A binder for this site on Streptomyces orotate phosphoribosyltransferase, an enzyme of pyrimidine biosynthesis, faces a mixed surface. Nonpolar and aromatic side chains lie among charged ones, spread over both helix and loop. The binder must cover the oily parts without stripping water from a charge it cannot pair. All structures and changes in binding described here are computed by a prediction model, not measured.

Target sequence: MTAPTTSAVLADRITAAFQPGPYQLPDGRTLDSYFDPYQLTCDPLLLRETAAALAALLPPDTEVVAGPALAAIPLVTAISLQTGLPAAYVRAAPKEHGTWRQIEGADLEGRRTVLIDDTARSGASVLYGARLLRIAGARVTTALCVLDRDAGATTLLTEHRMTLSALLTDPGSVR

Starting binder sequence: MKMTRKEMADKIFSEFYEAFFELKREFRENGEPDDPNNPEFSKRYKKIFKDFQKLMDEFEEKFV

A model of the two together, with the target as the first chain:
């Protein structure tokens, strides 16, 4: 399933970024393939096209785009350049000094901020990033990703007053 | 409400980051790996992170 902004050509390029499986998840389940977002972001034209498709999903009142290190950062930066919106970045681990030790970039206080990620499965990682942004003062109700692998992310995010939209939804085979 | 959103946010982050970096310092000073590949570090970190998640739940209930 593809978002309305995802052209057939872009959907094919996203599909080409899958690596063959099997890939074992930490909980013992196995996917028949896994998604490598760097195959989309390492190519300048593909990065531009992917970012444009994500940007077209932004609510019109969006004030900041944000996302976690590392894989989402090129997407956030590309969207920021294309839209003129300021960007914020969530570190994988907190730094030792400073007040906001895990968030870099734009001021978030009171601003409508959309979280950008490459992939969502359970939604736990997306939710964690969104909750950090919220504590920092952002108004976060929307997350976007390139690939949604599992319907669980939409349910989890809805429980926390968020929606998730993806360029491509592919639940794959889970054993 | 006795605590503002900003005061609670500052408290939550301060408590989590202080506990996290105190744990890293303890392991470093003992010559032990201070990262998730060390099972004892990972076990201690999980407790700290669980407390942080509880505080995030409380914040969300009050302010989101």
């Amino acid at each position: 399933m593809t978002a309305p902004t995802t052209s057939a050509v872009l959907a094919d390029r996203i599909t080409a970024a899958f690596q063959p499986g099997p890939y074992q998840l930490p909980d013992g389940r196995t996917l028949d393939s896994y998604f490598d977002p760097y195959q989309l972001t390492c190519d300048p034209l593909l990065l531009r096209e992917t970012a444009a498709a994500l940007a077209a999903l932004l609510p019109p009142d969006t004030e900041v785009v944000a996302g976690p290190a590392l894989a989402a950062i090129p997407l956030v930066t590309a969207i920021s350049l294309q839209t003129g919106l300021p960007a914020a970045y969530v570190r994988a681990a907190p730094k030792e000094h400073g007040t906001w030790r895990q968030i870099e970039g734009a001021d978030l206080e009171g601003r409508r901020t959309v979280l950008i990620d490459d992939t969502a499965r359970s939604g736990a990682s997306v939710l964690y990033g969104a909750r950090l942004l919220r504590i920092a003062g952002a108004r976060v109700t929307t997350a976007l990703c390139v690939l949604d692998r599992d319907a669980g992310a939409t349910t989890l995010l809805t429980e926390h007053r968020m929606t998730l939209s993806a360029l491509l939804t592919d639940p794959g085979s889970v054993r | 409400m006795k605590m503002t959103r900003k005061e609670m946010a500052d408290k939550i982050f301060s408590e989590f980051y202080e506990a996290f970096f105190e744990l890293k310092r303890e392991f470093r000073e003992n010559g032990e790996p201070d990262d998730p590949n060390n099972p004892e570090f990972s076990k201690r970190y999980k407790k700290i992170f669980k407390d942080f998640q509880k505080l995030m739940d409380e914040f969300e209930e009050k302010f989101v």

The binder has 64 residues, so every higher residue number belongs to the target. Its first helix runs from the target's Glu109 and Ile135 toward the loop bearing Pro94 and Trp100. Its second lies along the target helix bearing Tyr128, Arg131 and Arg134. Each variant is built on, and compared with, the best design so far, called the working design.

## Variant 1: F21Y

Phe21, in the binder's first helix, rests against the target's Pro94, Lys95 and Glu96. Adding a hydroxyl is predicted to impair binding, so Phe21 stays. Tyr21 hydrogen bonds to the Pro94 backbone but keeps only its packing on Glu96, while Lys6 loses Glu109 and Tyr17 loses Arg101. The new bond may not repay the lost packing.

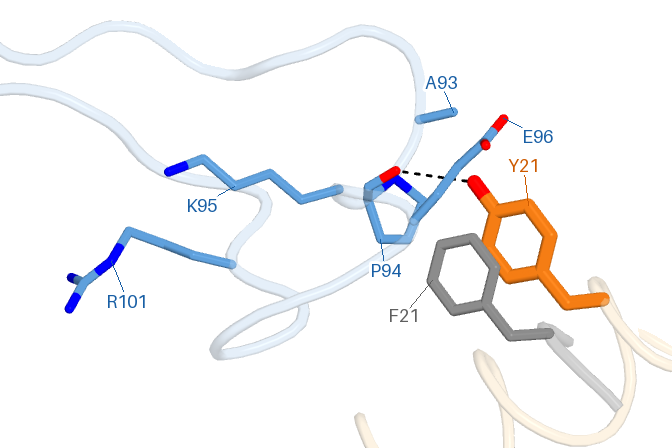
F21Y beside target residues Pro94, Lys95 and Glu96, with the old side chain gray, the new one orange and the target's residues blue. Only one of the repeated predictions is pictured each time, with dashes for its possible hydrogen bonds; the description keeps to bonds found in a majority of the models.

## Variant 2: R28H

Arg28, farther along the first helix, only grazes the target's Glu96. Histidine is predicted to be harmless but brings no gain, and is not adopted. His28 has no lasting target contact, and Lys6 leaves Glu109. Both lost contacts are probably peripheral.

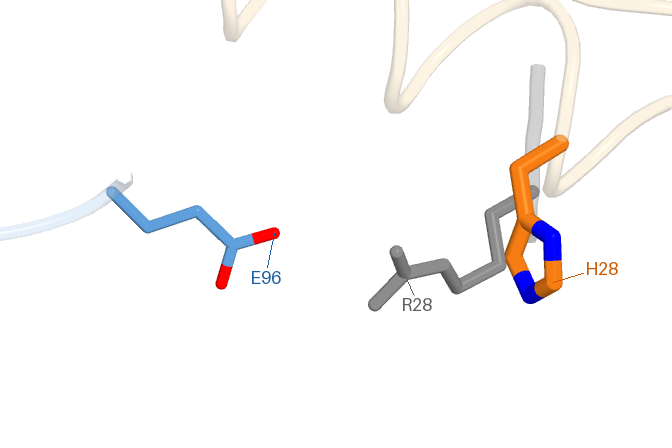
R28H near the target's Glu96.

## Variant 3: E60S

Glu60, in the second helix, forms salt bridges with the target's Arg131 and Arg134 and a hydrogen bond to His160. The serine variant underperforms severely in silico and is discarded. The model can no longer place the binder reliably, so new contacts cannot be read. Short, neutral serine presumably leaves the arginines without their partner.

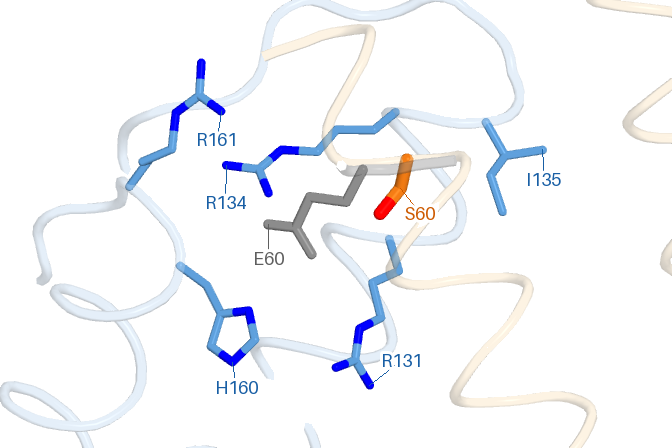
E60S with the target's Arg131, Arg134 and His160.

## Variant 4: K6R+F13Y+Y17N+F21W

All four positions lie in the first helix. Lys6 touches the target's Glu109, Phe13 covers Trp100, Leu132 and Ile135, Tyr17 meets Pro94 and Arg101, and Phe21 lies along Pro94 to Glu96. Predicted binding is essentially unchanged, and the set is not kept.

Arg6 forms a salt bridge with Glu109, and the other three gain hydrogen bonds to the target backbone: Tyr13 at Arg101 and Gln102, Asn17 at Trp100, and Trp21 at Pro94 and Lys95. However, position 13 loses Leu132 and Met56 loses Tyr128. Polar groups give up water to form such bonds, which may limit the gain, or the substitutions may offset one another.

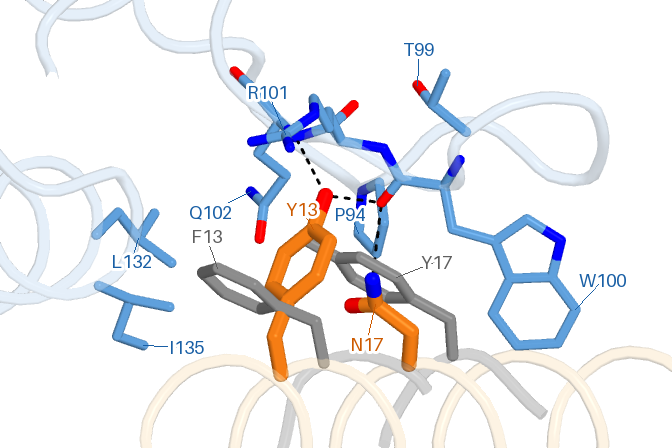
F13Y and Y17N among the target's Pro94, Trp100, Arg101, Gln102, Leu132 and Ile135.

## Variant 5: D57W

Asp57, in the second helix, pairs with the target's Arg131. Tryptophan here is predicted to be very harmful, and the binder's placement becomes uncertain. Asp57 is retained. The substitution removes a negative charge and adds a bulky ring, and either could be responsible.

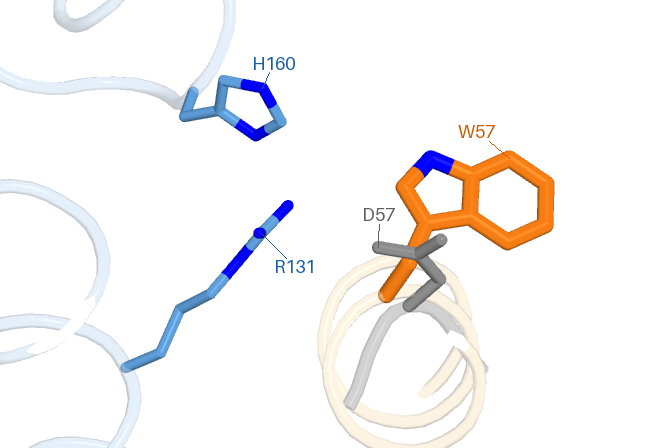
D57W with the target's Arg131 and His160.

## Variant 6: R5S

Arg5, at the start of the first helix, makes a salt bridge with the target's Glu109 and a hydrogen bond to the Ile135 backbone. Serine is predicted to impair binding and is rejected. Ser5 makes no stable contact, and although Glu18 gains Trp100, Lys6 and Tyr17 each lose a contact. Arginine's reach and charge likely secure this end of the helix.

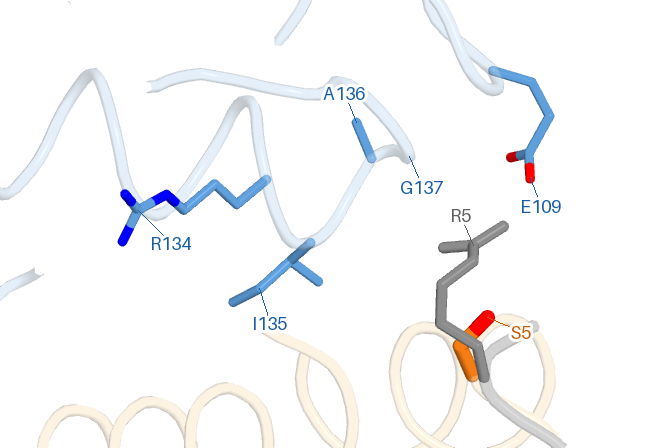
R5S with the target's Glu109, Arg134 and Ile135.

## Variant 7: Y17A

Tyr17, midway along the first helix, lies against the target's Pro94 and Arg101. The alanine variant outperforms in silico and becomes the working design. Ala17 touches Pro94 and Trp100, while its neighbors gain contacts: Phe16 with Pro94 and Gln102, and Phe20 with Ala93. Removing the ring probably lets the helix settle closer to the loop, so a smaller residue yields broader packing.

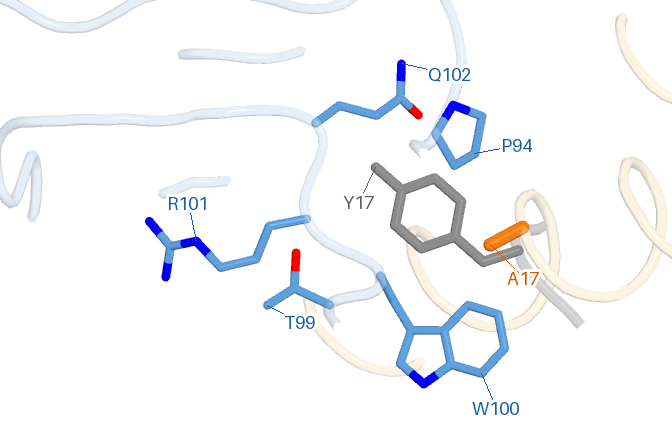
Y17A facing the target's Pro94, Trp100, Arg101 and Gln102.

## Variant 8: M56F

Met56, in the second helix, nestles among the target's Tyr128, Arg131 and Ile135. Phenylalanine is predicted to impair binding greatly, so methionine stays. Phe56 touches the same three residues, and Ile12 and Phe13 gain contacts. However, Phe52 loses Tyr128 and Leu132, and Val64 loses a backbone hydrogen bond to Arg161. The rigid ring may displace the second helix where flexible methionine adapts.

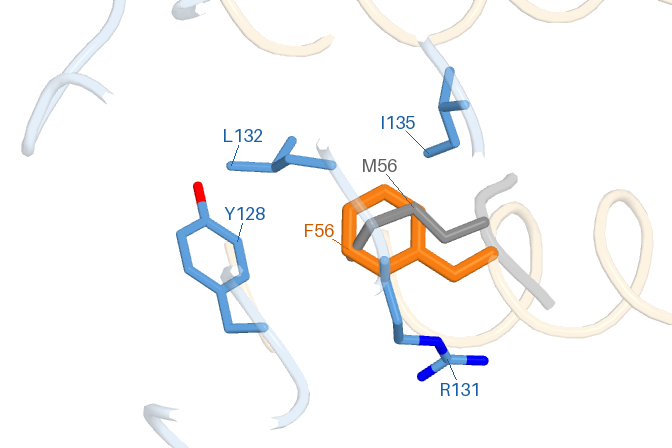
M56F among the target's Tyr128, Arg131, Leu132 and Ile135.

## Variant 9: F21Y

Tyrosine is now tested with Ala17 present, where Phe21 still contacts the target's Pro94, Lys95 and Glu96. The variant underperforms in silico and is dropped. This time Tyr21 keeps all three contacts and bonds to the Pro94 backbone, and Phe13 gains Ala136. The contacts do not explain the result, and lost packing cannot be the whole reason for tyrosine's poor showing here.

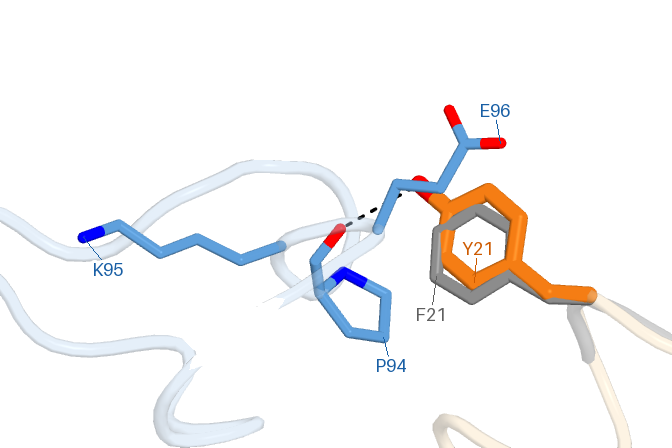
F21Y against the target's Pro94, Lys95 and Glu96.

## Variant 10: F16E+F52W+Q53M+M56W

Phe16 contacts the target's Pro94 and Gln102. In the second helix, Phe52 covers Tyr128 and Leu132, Gln53 brushes Arg131, and Met56 meets Tyr128, Arg131 and Ile135. Together the substitutions are predicted to be very harmful, leaving no dependable model of the complex, and none is kept. A charge beside Pro94 and crowding by two tryptophans are both plausible causes.

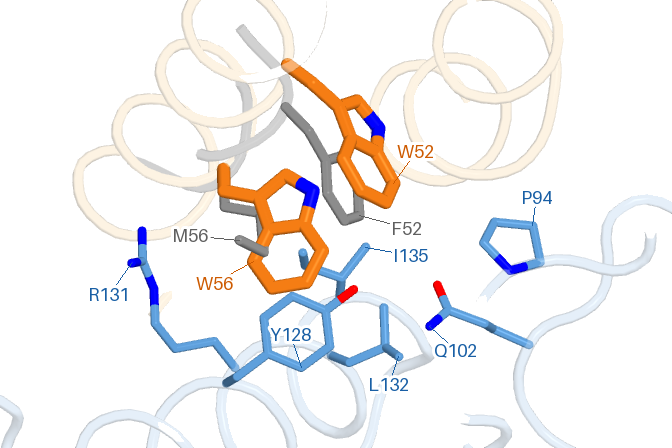
M56W and F52W with the target's Tyr128, Arg131, Leu132 and Ile135.

## Variant 11: F16A

Here Phe16, the first-helix ring on the target's Pro94 and Gln102, is changed alone. Alanine is predicted to impair binding sharply, and no clear binding mode emerges. Phe16 stays. Aromatic rings stack well on proline, and a methyl group probably leaves that surface uncovered. The same truncation thus has opposite predicted effects at adjacent positions 16 and 17.

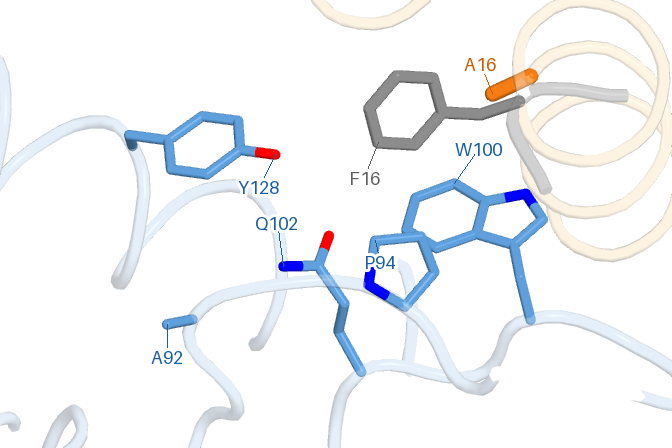
F16A with the target's Pro94, Trp100, Gln102 and Tyr128.

## Variant 12: R5Q+F49I+F59K+E60D

Arg5 pairs with the target's Glu109. In the second helix, Phe49 touches Tyr128, Phe59 lies on Arg134 and Ile135, and Glu60 bridges to Arg131. This variant underperforms badly in silico, cannot be positioned with confidence, and is set aside. It removes one charge, shortens another, drops two rings and puts lysine near an arginine, so no single cause can be assigned.

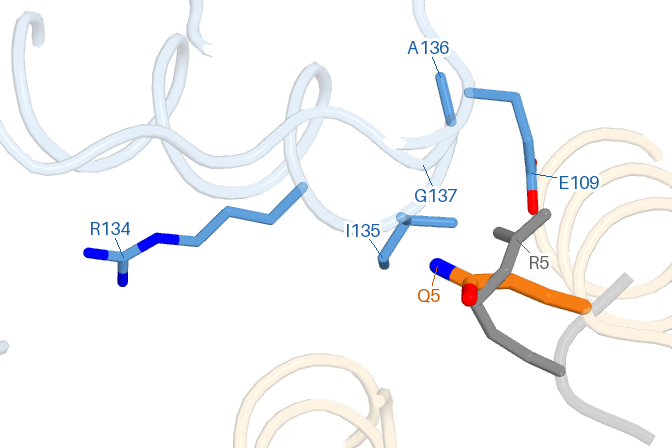
R5Q with the target's Glu109, Arg134 and Ile135.

## Variant 13: E60Q

In the working design, Glu60 both packs against and pairs with the target's Arg131. Its amide counterpart is predicted to be highly harmful, with the binder's position left unresolved, so glutamate remains. Glutamine has nearly the same size and can still hydrogen bond. Taken with E60S, this points to the negative charge as the feature that matters.

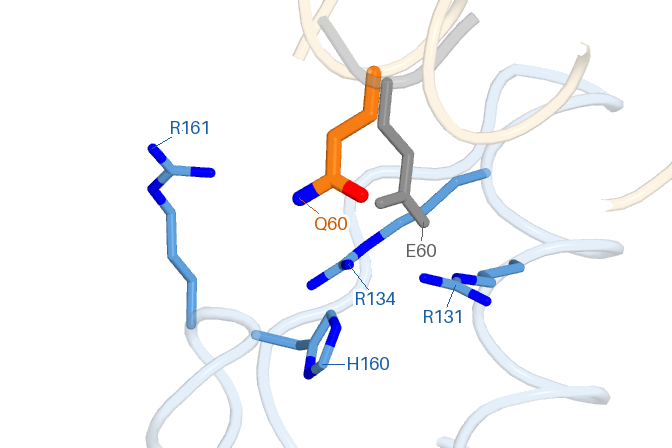
E60Q with the target's Arg131, Arg134, His160 and Arg161.

## Variant 14: E18I+F21L+M56I+E60A

Glu18 touches the target's Trp100, Phe21 lines the Pro94 loop, Met56 sits by Tyr128, Arg131 and Ile135, and Glu60 pairs with Arg131. Making all four aliphatic is predicted to impair binding severely, and the set is rejected. No trustworthy arrangement remains to inspect. Losing the charge at position 60 could suffice, so the other substitutions cannot be judged.

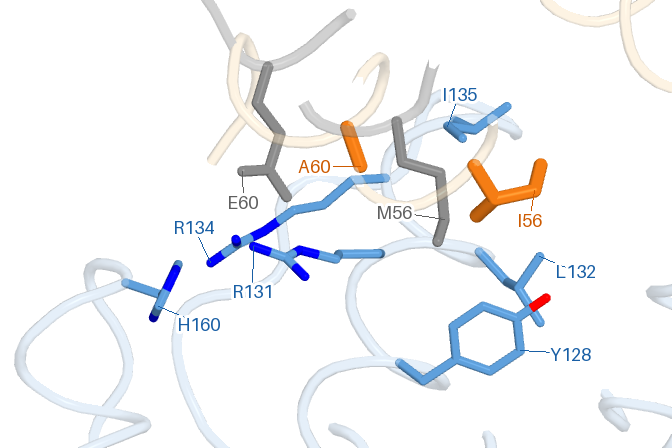
M56I and E60A with the target's Tyr128, Arg131, Arg134 and Ile135.

## Variant 15: Q53N

Gln53, in the second helix, makes only glancing contact with the target's Arg131. Shortening it by one methylene is predicted to improve binding, and Asn53 joins the working design. The shorter amide hydrogen bonds to Arg131, perhaps because it is held in a more suitable position. Elsewhere, Phe13 gains Pro94 and Trp100, and Arg5 shifts its backbone bond from Ile135 to Arg134. Phe16 loses Gln102 and Phe52 loses Leu132.

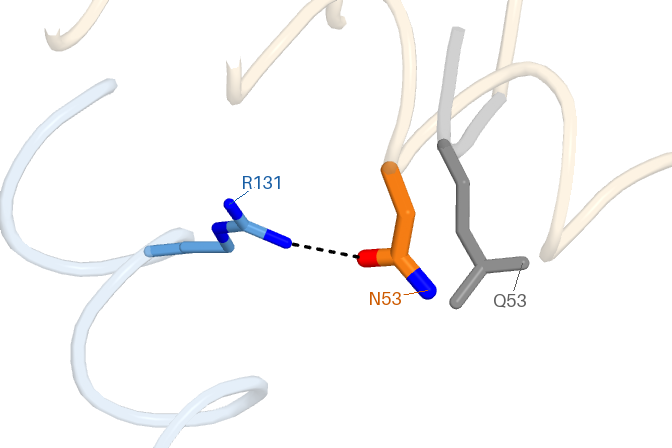
Q53N beside the target's Arg131.

## Variant 16: P36E

Pro36 lies in the loop between the binder's helices and has no persistent target contact. Glutamate is predicted to be harmless, though without benefit, and is not carried forward. Glu36 also stays clear of the target, which likely explains the tolerance.

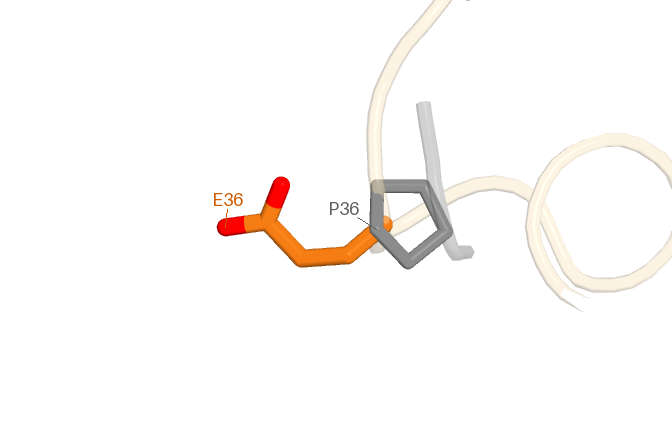
P36E, with no target residue near enough to be drawn.

## Variant 17: F13I+F16E+F21I+M56L

Phe13 now spans the target's Pro94, Trp100, Gln102, Leu132 and Ile135. Phe16 touches Pro94 and Tyr128, Phe21 covers Pro94 to Glu96 and Trp100, and Met56 meets Arg131 and Ile135. The variant falls far below the working design in silico and is discarded, with no convincing placement on the target. Removing three rings probably dismantles the packing around Pro94, although individual effects cannot be separated.

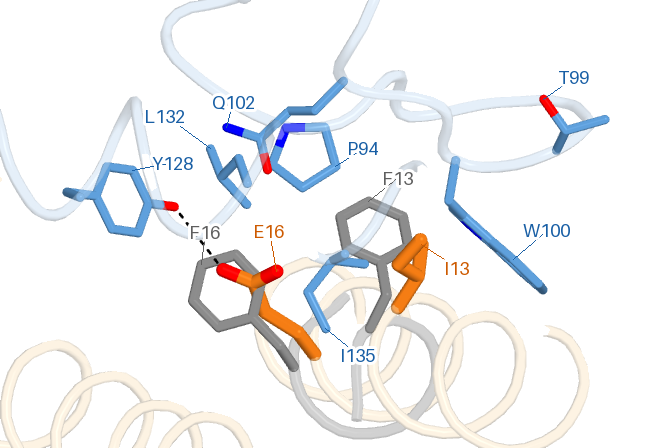
F13I and F16E with the target's Pro94, Trp100, Tyr128, Leu132 and Ile135.

## Variant 18: E18K+F20H+N37D+V64L

In the first helix, Glu18 touches the target's Trp100 and Phe20 touches Ala93 and Pro94. Asn37, in the connecting loop, makes no regular contact. The terminal Val64 rests on Arg134 and Arg161, and its backbone hydrogen bonds to the latter. The combination is predicted to be helpful, and all four substitutions are adopted.

Lys18 and Leu64 preserve the earlier contacts, His20 keeps only Pro94, Asp37 stays off the target, and Ile12 gains Ile135. Lysine may suit the tryptophan ring, and leucine may cover more of the arginines. The contacts change too little to explain the gain, and no one substitution can be credited.

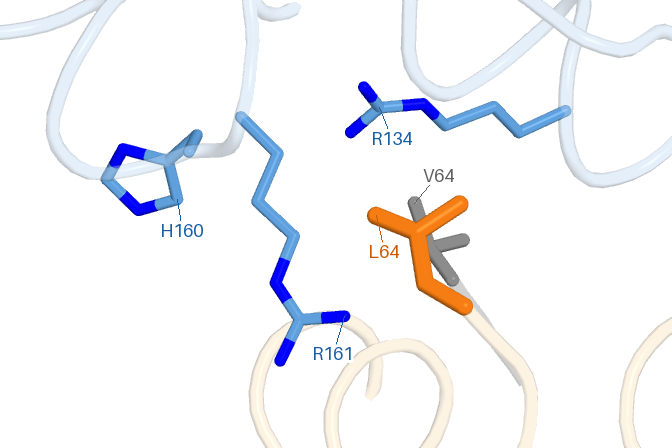
V64L with the target's Arg134, His160 and Arg161.

## The resulting design

The best design carries Y17A+E18K+F20H+N37D+Q53N+V64L. It far outperforms the starting binder in silico, and its interface is predicted with confidence.

Its sequence is: MKMTRKEMADKIFSEFAKAHFELKREFRENGEPDDPDNPEFSKRYKKIFKDFNKLMDEFEEKFL

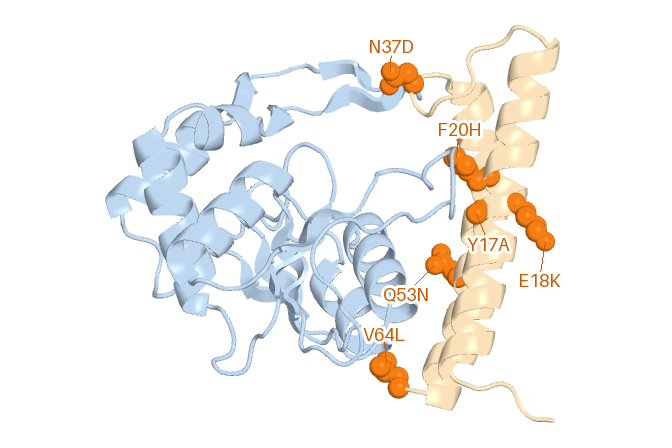
The whole final complex, with the target pale blue, the binder pale orange and the side chains that differ from the start as orange spheres.

## What the target asks of a binder

The predictions favor a nonpolar center flanked by matched charges. On the first helix, the rings of Phe13, Phe16 and Phe21 gather around the target's Pro94 and Trp100, with a small residue at position 17 apparently letting them approach. On the second, Phe49 and Phe52 cover Tyr128, and flexible Met56 fits against Arg131 and Ile135.

The target's Arg131 is best served by Asp57, Glu60 and the short amide of Asn53, with Glu60 also pairing with Arg134. At the far end of the site, Glu109 favors a long cation such as Arg5. Positions 28 and 36 tolerate the changes tested, although Arg28 pairs with Glu96 in the final model.

The predictions argue against removing the acid at 57 or 60, trimming Phe16 or Arg5, and placing a ring at 56 or tyrosine at 21. They also suggest judging an added hydrogen bond by the fit of the whole interface, since the bond alone does not ensure better predicted binding.